Designing a minibinder for cellular retinoic acid-binding protein 1

The starting design is a helical minibinder of 69 residues that lays its second and third helices against a helix and neighboring loops of cellular retinoic acid-binding protein 1. None of these binders has been made or assayed, so every structure and binding effect is a prediction.

Target sequence: MVDAFCATWKLVDSENFDEYMKALGVGFATRQVGNVTKPTVIISQEGDKVVIRTQSTFKNTEIAFKLGEEFDEATADDRNCKSTVTLEEDKLVHVQKWDGKETKFVREIKDGKLIMNLTFEDIHAVRTYEKA

Starting binder: SLREAYEELTPEEKRTVEENREDVIEQLAEAARNAREAVEEGEISEEEAREFLAELLRFLAKVYPFLFQ

Backbone model:
């Protein structure tokens, strides 16, 4: 159920995220923003769409999508992706595709925390959020 | 002056600055430490690090002018 993801979440831990961003080709300055910020992520349902708002000290972003429907996503690191988000066995699976490449974010609720597993090629990163 | 940069912020930006001041300073200090380390590791040049740090200081002067009094 998407309902379990619908909350306000604050980043409390990040593992291997710099290496993940390096593998994607993210430049040094942009990586430092990603490395040092602790964003607030607001996940909500608005009709048949899921909305994910990310708020940080320096930038706010928003995506809105229908589960299973491909959408265009412009990322904070300037990729223009074809993206799909599905709900698979209580996990929210977000796939971004661009230039023949693919990265995946798998979000799950574990012990009341939001765990986001990021993969690109053989690089894995984990970002952990708690309810704000 | 640096105070003028703060006064040019929108009301929302001013609220963000005041509500998150401690976090912003900590985050920018961490970024500065990361830049020094990146020079030592050979990822960026000293010139690239100086330019990055100059941009951080310009941002701080815009957002937190009282830190530069």
């Amino acid at each position: 159920m998407v309902d379990a993801f619908c909350a306000t979440w604050k980043l409390v831990d990040s593992e291997n995220f710099d290496e993940y961003m390096k593998a994607l080709g993210v430049g040094f300055a942009t990586r430092q923003v990603g490395n040092v910020t602790k964003p607030t992520v607001i996940i909500s349902q608005e009709g048949d769409k899921v909305v994910i708002r990310t708020q940080s000290t320096f930038k706010n972003t928003e995506i809105a999508f229908k589960l299973g429907e491909e959408f265009d996503e412009a990322t904070a690191d300037d990729r223009n992706c074809k993206s799909t988000v599905t709900l698979e066995e209580d996990k929210l699976v977000h796939v971004q595709k661009w230039d023949g490449k693919e990265t995946k974010f798998v979000r799950e609720i574990k012990d009341g925390k939001l765990i986001m597993n990021l993969t690109f090629e053989d690089i894995h990163a984990v970002r952990t959020y708690e309810k704000a | 002056s640096l105070r003028e940069a703060y006064e040019e912020l929108t009301p929302e930006e001013k609220r963000t600055v005041e509500e998150n001041r401690e976090d912003v300073i900590e985050q920018l200090a961490e970024a500065a430490r990361n830049a020094r380390e990146a020079v030592e590791e050979g990822e960026i040049s000293e010139e690239e690090a100086r330019e990055f740090l100059a941009e951080l200081l310009r941002f701080l002067a815009k957002v937190y002018p009282f830190l530069f009094q």

At one end of the interface, binder A35, A38, I44 and F52 gather around target F28, with polar contacts to target R31 and Q32 alongside. At the other, binder V24, Q27, L28, E30 and F59 meet the patch formed by target V36, T37, T57 and F58. Each variant is built on and compared with the template, the best design so far. All mutations are in the binder.

What happens with L28P+E43D? L28, in helix 2, rests against target F58, and the loop residue E43 forms a salt bridge with target R31. The pair is computed to be unfavorable, and the variant cannot be placed reliably on the target. Proline probably disrupts the helix, while the shorter aspartate may struggle to reach the arginine.

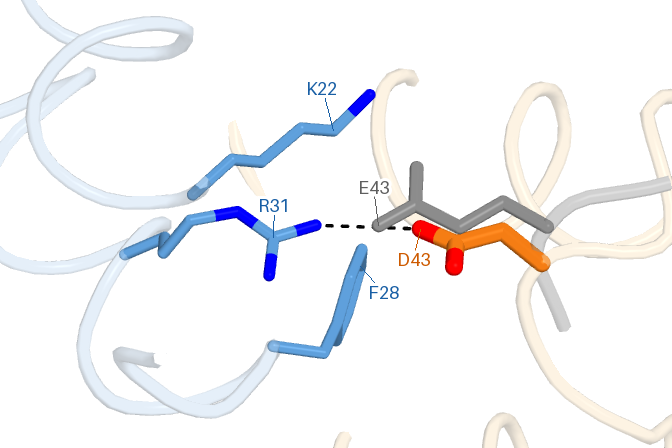
E43D near target K22, F28 and R31, with the old side chain in gray, the new one in orange and target residues in blue. Here and below, any dashes link polar atoms that lie close in one sampled model; the text follows the consensus of the predictions, so the two can differ.

How does Q27F+N34R fare? Both positions lie in helix 2, where Q27 touches target V36 and T37 and hydrogen-bonds to T57, and N34 hydrogen-bonds to target Q32. The result is a predicted loss, with an uncertain binding position. Replacing these amides with a ring and a long cation may sacrifice their hydrogen bonds.

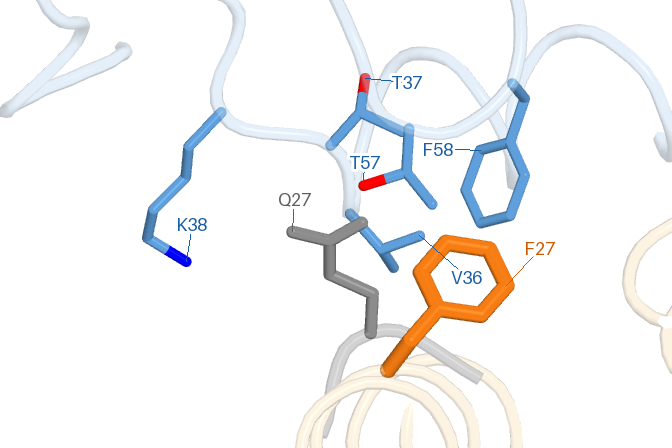
Q27F with target V36, T37, K38, T57 and F58.

What about V24A+E30R, also in helix 2? V24 leans on target T57, and E30 on target V36. This combination is computed to be unfavorable and yields no dependable model of the complex. Alanine offers less surface for packing, and the charge reversal near target K38 could be repulsive, but neither explanation is tested alone.

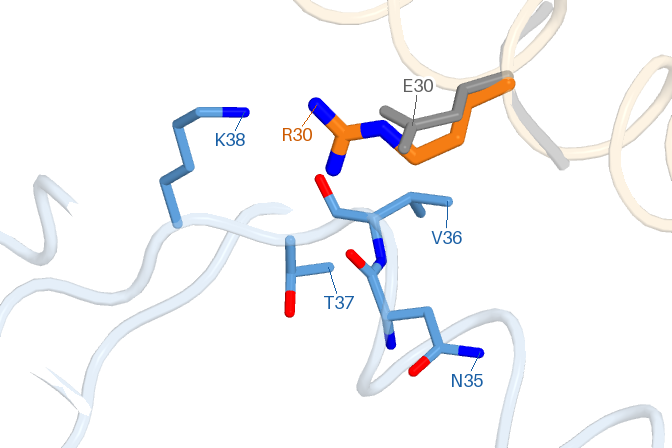
E30R, overlaid on the earlier design's pose, with target N35, V36, T37 and K38.

What does L28D+A35L+A38R do? Along helix 2, L28 contacts target F58, while both alanines sit against target F28. A predicted loss follows, and the binder's placement is again unresolved. Aspartate is a poor partner for a phenyl ring, and the larger leucine and arginine may crowd target F28.

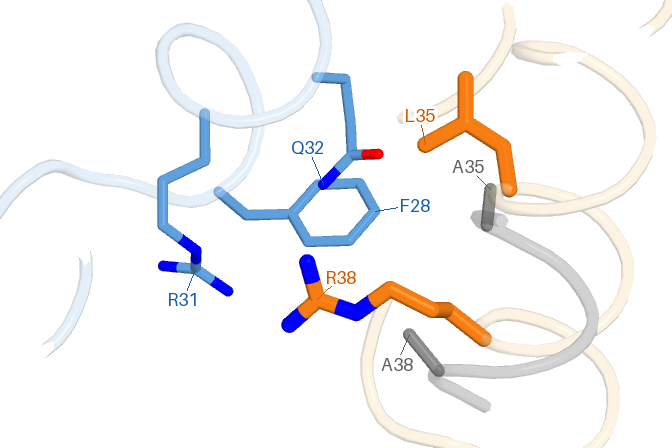
A35L and A38R, superimposed on the earlier design's pose, with target F28, R31 and Q32.

Does K62R make a difference? K62, in helix 3, has no lasting contact with the target. The prediction is essentially unchanged, so the starting design remains the template. Arginine keeps the positive charge and likewise finds no stable partner.

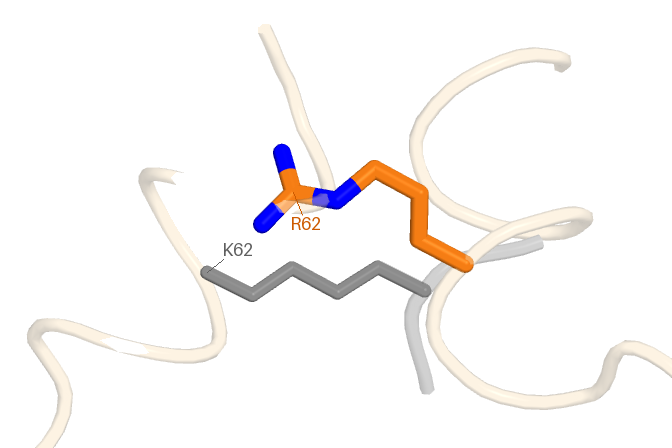
K62R, with no target residue near enough to be shown.

What comes of E55F+L56F? Neither of these helix 3 residues touches the target consistently. The pair brings a large predicted gain and becomes the template. F55 now lies against target V33, and F56 against target Q32 and V36. The rings probably cover nonpolar surface on the target's helix that was underused, though their shares cannot be separated.

The binder also shifts. Its N34 reaches target F28, its E41 forms a salt bridge with target K22, and its F59 picks up target V33. Meanwhile, binder V24 leaves target T57, and binder Q27 gives up its hydrogen bond to T57 and most of its contact with target V36.

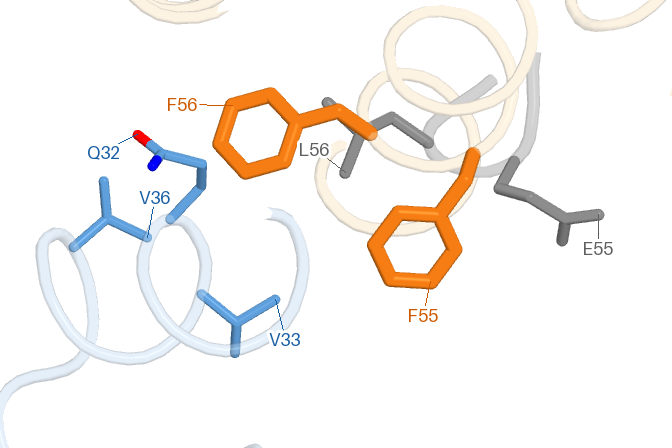
E55F and L56F with target Q32, V33 and V36.

How does the template respond to Q27L+A31S+F55L? In helix 2, Q27 only grazes target V36 and A31 only grazes target F28, while F55 rests on target V33. The variant is computed to be unfavorable. L27 does settle against target V36, but S31 merely brushes target F28 and Q32, and L55 loses hold of V33. The missing ring may cost more than the new leucine contact supplies.

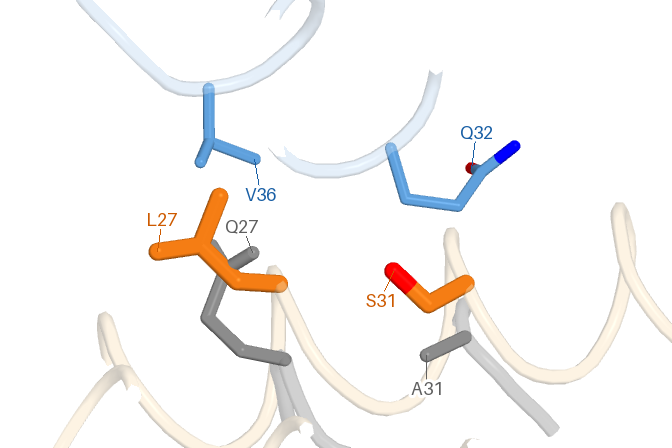
Q27L and A31S with target Q32 and V36.

What is the effect of adding a hydroxyl with F52Y? F52, in helix 3, nestles against target F28, A29 and Q32. The predicted loss is large. Tyrosine keeps the same neighbors, and binder E43 and F59 even add contacts with target F28 and V36, respectively, so the contacts do not explain the result. One possibility is that the hydroxyl is partly buried without a hydrogen-bonding partner.

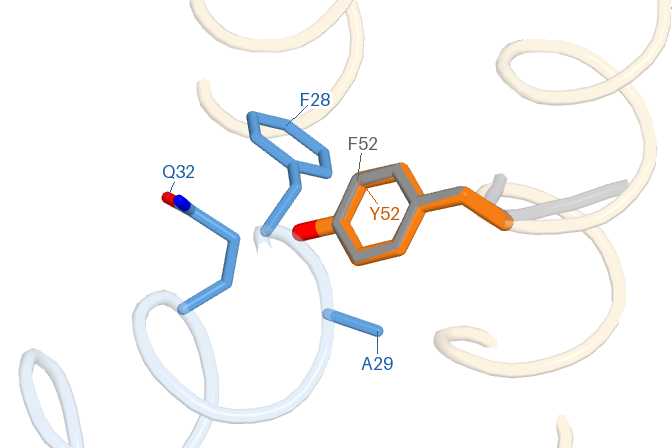
F52Y with target F28, A29 and Q32.

What happens when helix 3 takes K62R+V63M+P65Y? V63 touches target T57, whereas K62 and P65 make no regular contact with the target. The set is computed to be favorable and is carried forward as the template. M63 spans target V36 and T57, R62 skims T57, and Y65 stays clear of the target. Binder F59 also gains T57, while a backbone hydrogen bond between binder Q69 and target K10 disappears. Methionine's longer, flexible side chain is a plausible contributor, and K62R alone made little difference on the earlier template, but removing the proline could also matter.

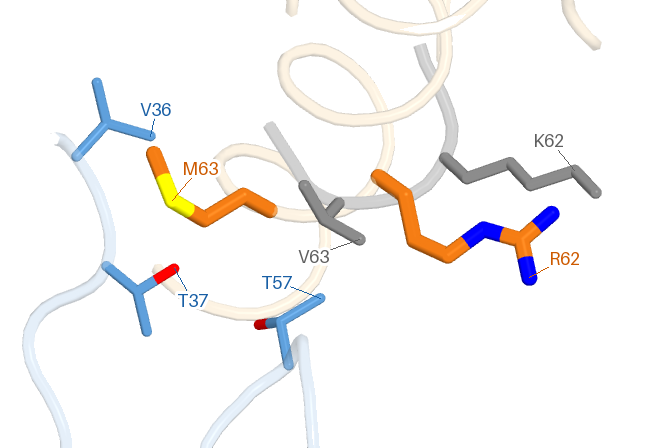
V63M and K62R with target V36, T37 and T57.

Where does N34F+A38G lead? Both helix 2 residues lie against target F28, and N34 also hydrogen-bonds to target Q32. The variant is computed to be strongly unfavorable. F34 still meets target F28 but cannot make the hydrogen bond, and G38 loses its contact. Glycine also tends to weaken helices, so both packing and helix stability may suffer.

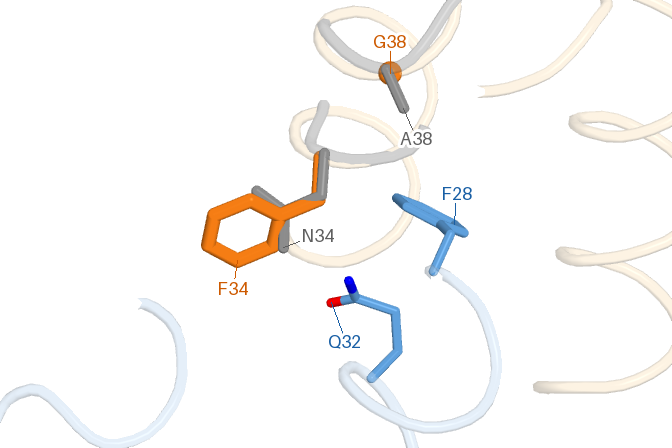
N34F and A38G with target F28 and Q32.

How about F56T+L60E in helix 3? F56 covers target Q32 and V36, and L60 lightly touches V36. The outcome is a large predicted loss, with no trustworthy binding arrangement. A small polar residue and an acid probably make poor cover for the target's valine, and they may loosen the binder's own core.

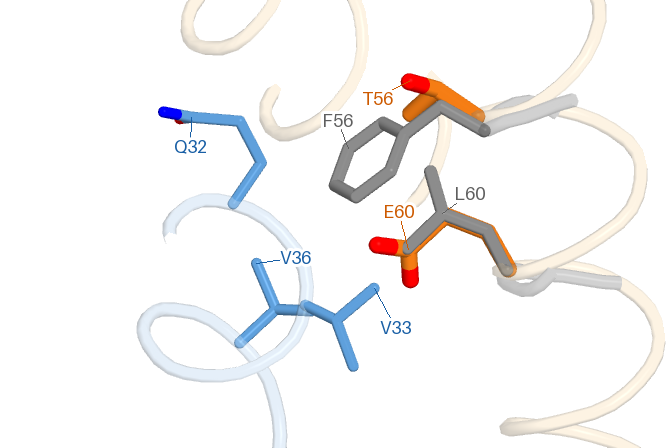
F56T and L60E with target Q32, V33 and V36.

What does N34F+E41V+F55L bring? N34 contacts target F28 and Q32, E41 in the same helix pairs with target K22, and F55 sits on target V33. Here the predicted loss is large. F34 touches both of its old neighbors but lacks the hydrogen bond, while V41 and L55 make no sustained target contact. Binder Q27 regains target V36, apparently too little to offset a lost hydrogen bond, salt bridge and ring contact. N34F and F55L have each appeared in another unfavorable variant, though never alone.

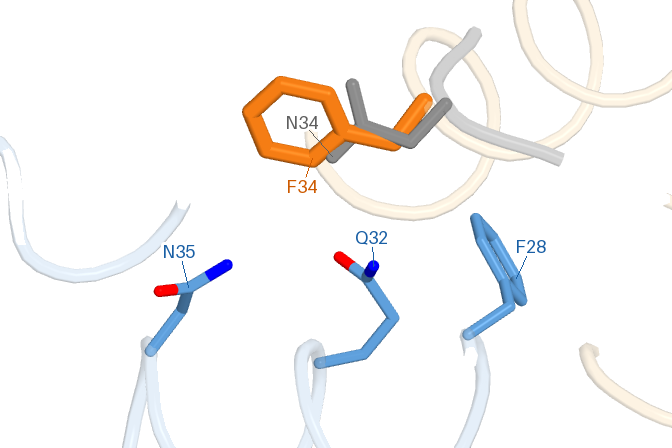
N34F with target F28, Q32 and N35.

Does K14Q matter? K14, early in helix 2, has no persistent contact with the target. The mutation is computed to be about neutral and is not kept. Glutamine stays out of the interface too, which probably explains why removing this charge does so little.

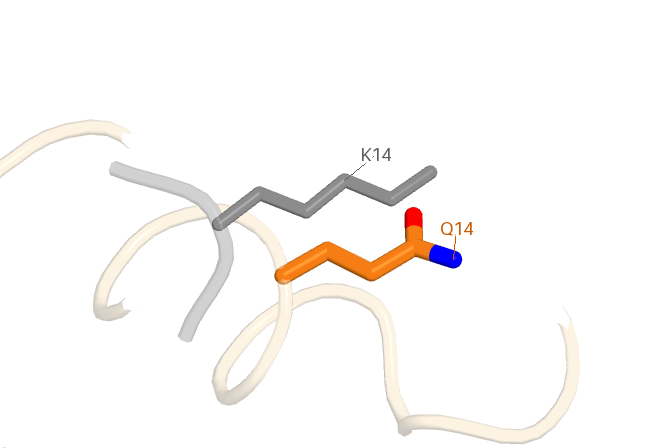
K14Q, with no target residue within drawing range.

What follows from F56I+F59Y? In helix 3, F56 lies on target Q32 and V36, and F59 contacts target V33, V36, T57 and F58. The pair is computed to be unfavorable. Y59 retains those neighbors and adds hydrogen bonds to target T37, T57 and the backbone of F58, and binder L60 closes in on target V36. However, I56 only brushes target V33. Losing the ring at 56 may outweigh the new hydrogen bonds, which must also repay the cost of displacing water. The effect of F59Y alone remains unknown.

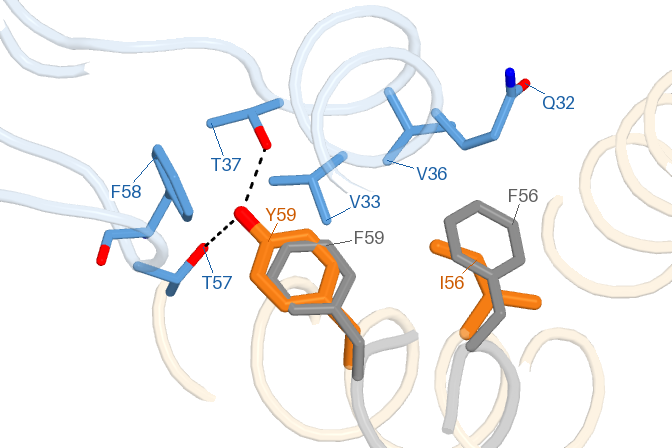
F56I and F59Y with target Q32, V33, V36, T37, T57 and F58.

What is the result of A35E+E41S+E43H? A35 sits against target F28, while E41 and E43 form salt bridges with target K22 and R31, respectively. The combination is computed to be highly unfavorable, and the binder's position becomes uncertain. A likely reason is that it removes the acids facing those positive charges while placing a new acid beside a nonpolar ring.

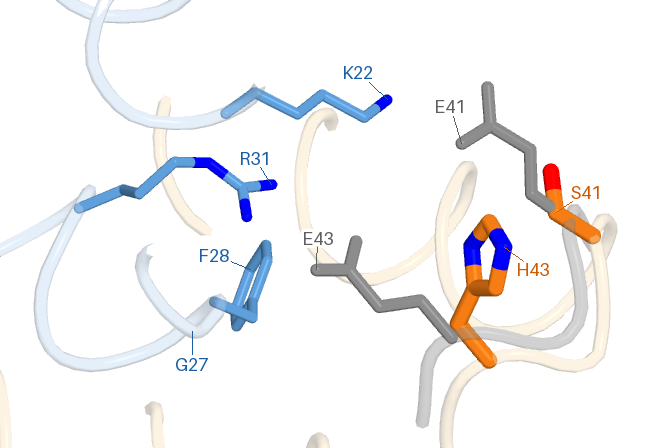
E41S and E43H, laid over the earlier design's pose, with target K22, G27, F28 and R31.

What does E43F do on its own? The loop glutamate is paired with target R31. This mutation gives a large predicted loss. F43 makes no stable contact with the target, so nothing replaces the salt bridge. Together with the unfavorable variants containing aspartate or histidine here, this suggests that glutamate's charge, and perhaps its length, suits target R31.

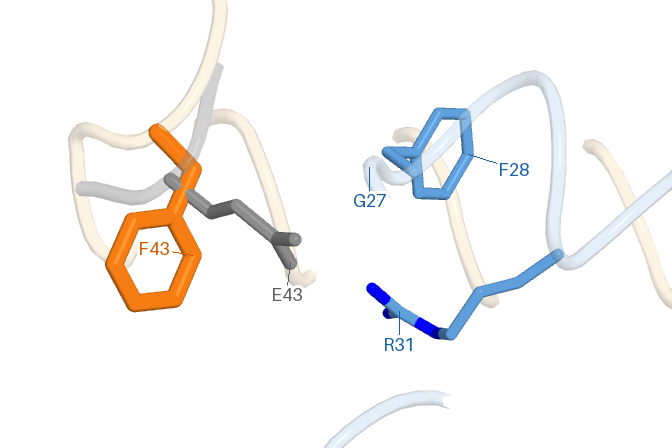
E43F with target G27, F28 and R31.

How does F66E turn out? F66, near the end of helix 3, has no consistent contact with the target. The mutation is a predicted gain and gives a new template. E66 hydrogen-bonds to target T57, and binder R62 now rests against that residue as well. A carboxylate can accept a hydrogen bond from threonine, which probably makes it more useful at this edge than the phenyl ring was.

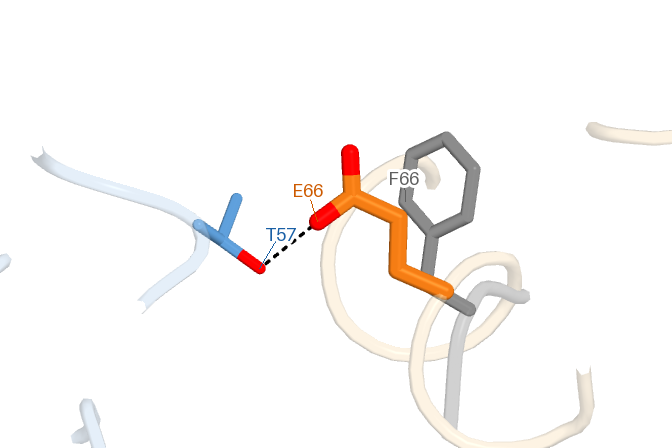
F66E with target T57.

The best design overall carries E55F+L56F+K62R+V63M+P65Y+F66E. It shows a large predicted gain over the starting design, and its interface is modelled with confidence.

Final binder: SLREAYEELTPEEKRTVEENREDVIEQLAEAARNAREAVEEGEISEEEAREFLAFFLRFLARMYYELFQ

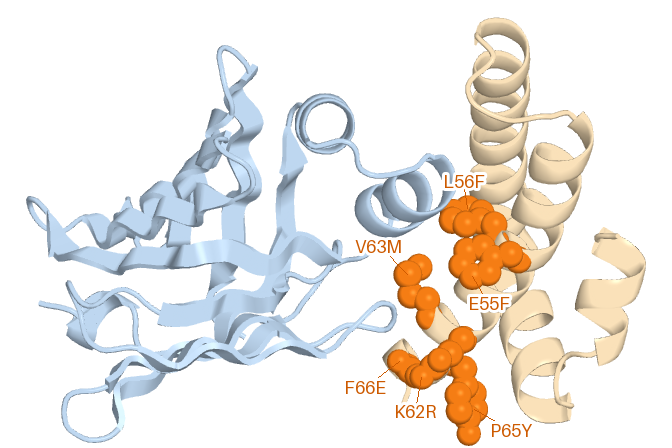
The final complex, with the target in pale blue, the binder in pale orange and side chains that differ from the start as orange spheres.

What does this target want from a binder? The predictions favor a broad nonpolar face on helix 3, with phenylalanines at binder positions 52, 55, 56 and 59 covering target F28, A29, Q32, V33, V36, T57 and F58. Binder M63 extends that face over target V36 and T57. Around target F28, they favor keeping the binder's small A35 and A38, its nonpolar I44, and N34, whose amide also hydrogen-bonds to target Q32.

At the edges, the predictions favor glutamates: binder E43 for target R31, E41 for target K22, and E66 for target T57, where binder R62 also packs. The evidence is most direct for F52, E43 and E66, each examined through a single mutation, while the other preferences rest on combined mutations or modelled contacts.

The predictions argue against tyrosine at binder position 52 and against giving up the salt bridges. Less directly, they discourage smaller side chains at 55 and 56, bulky or charged ones at 35 and 38, and proline or glycine within helix 2. Extra contacts or hydrogen bonds do not by themselves ensure stronger predicted binding.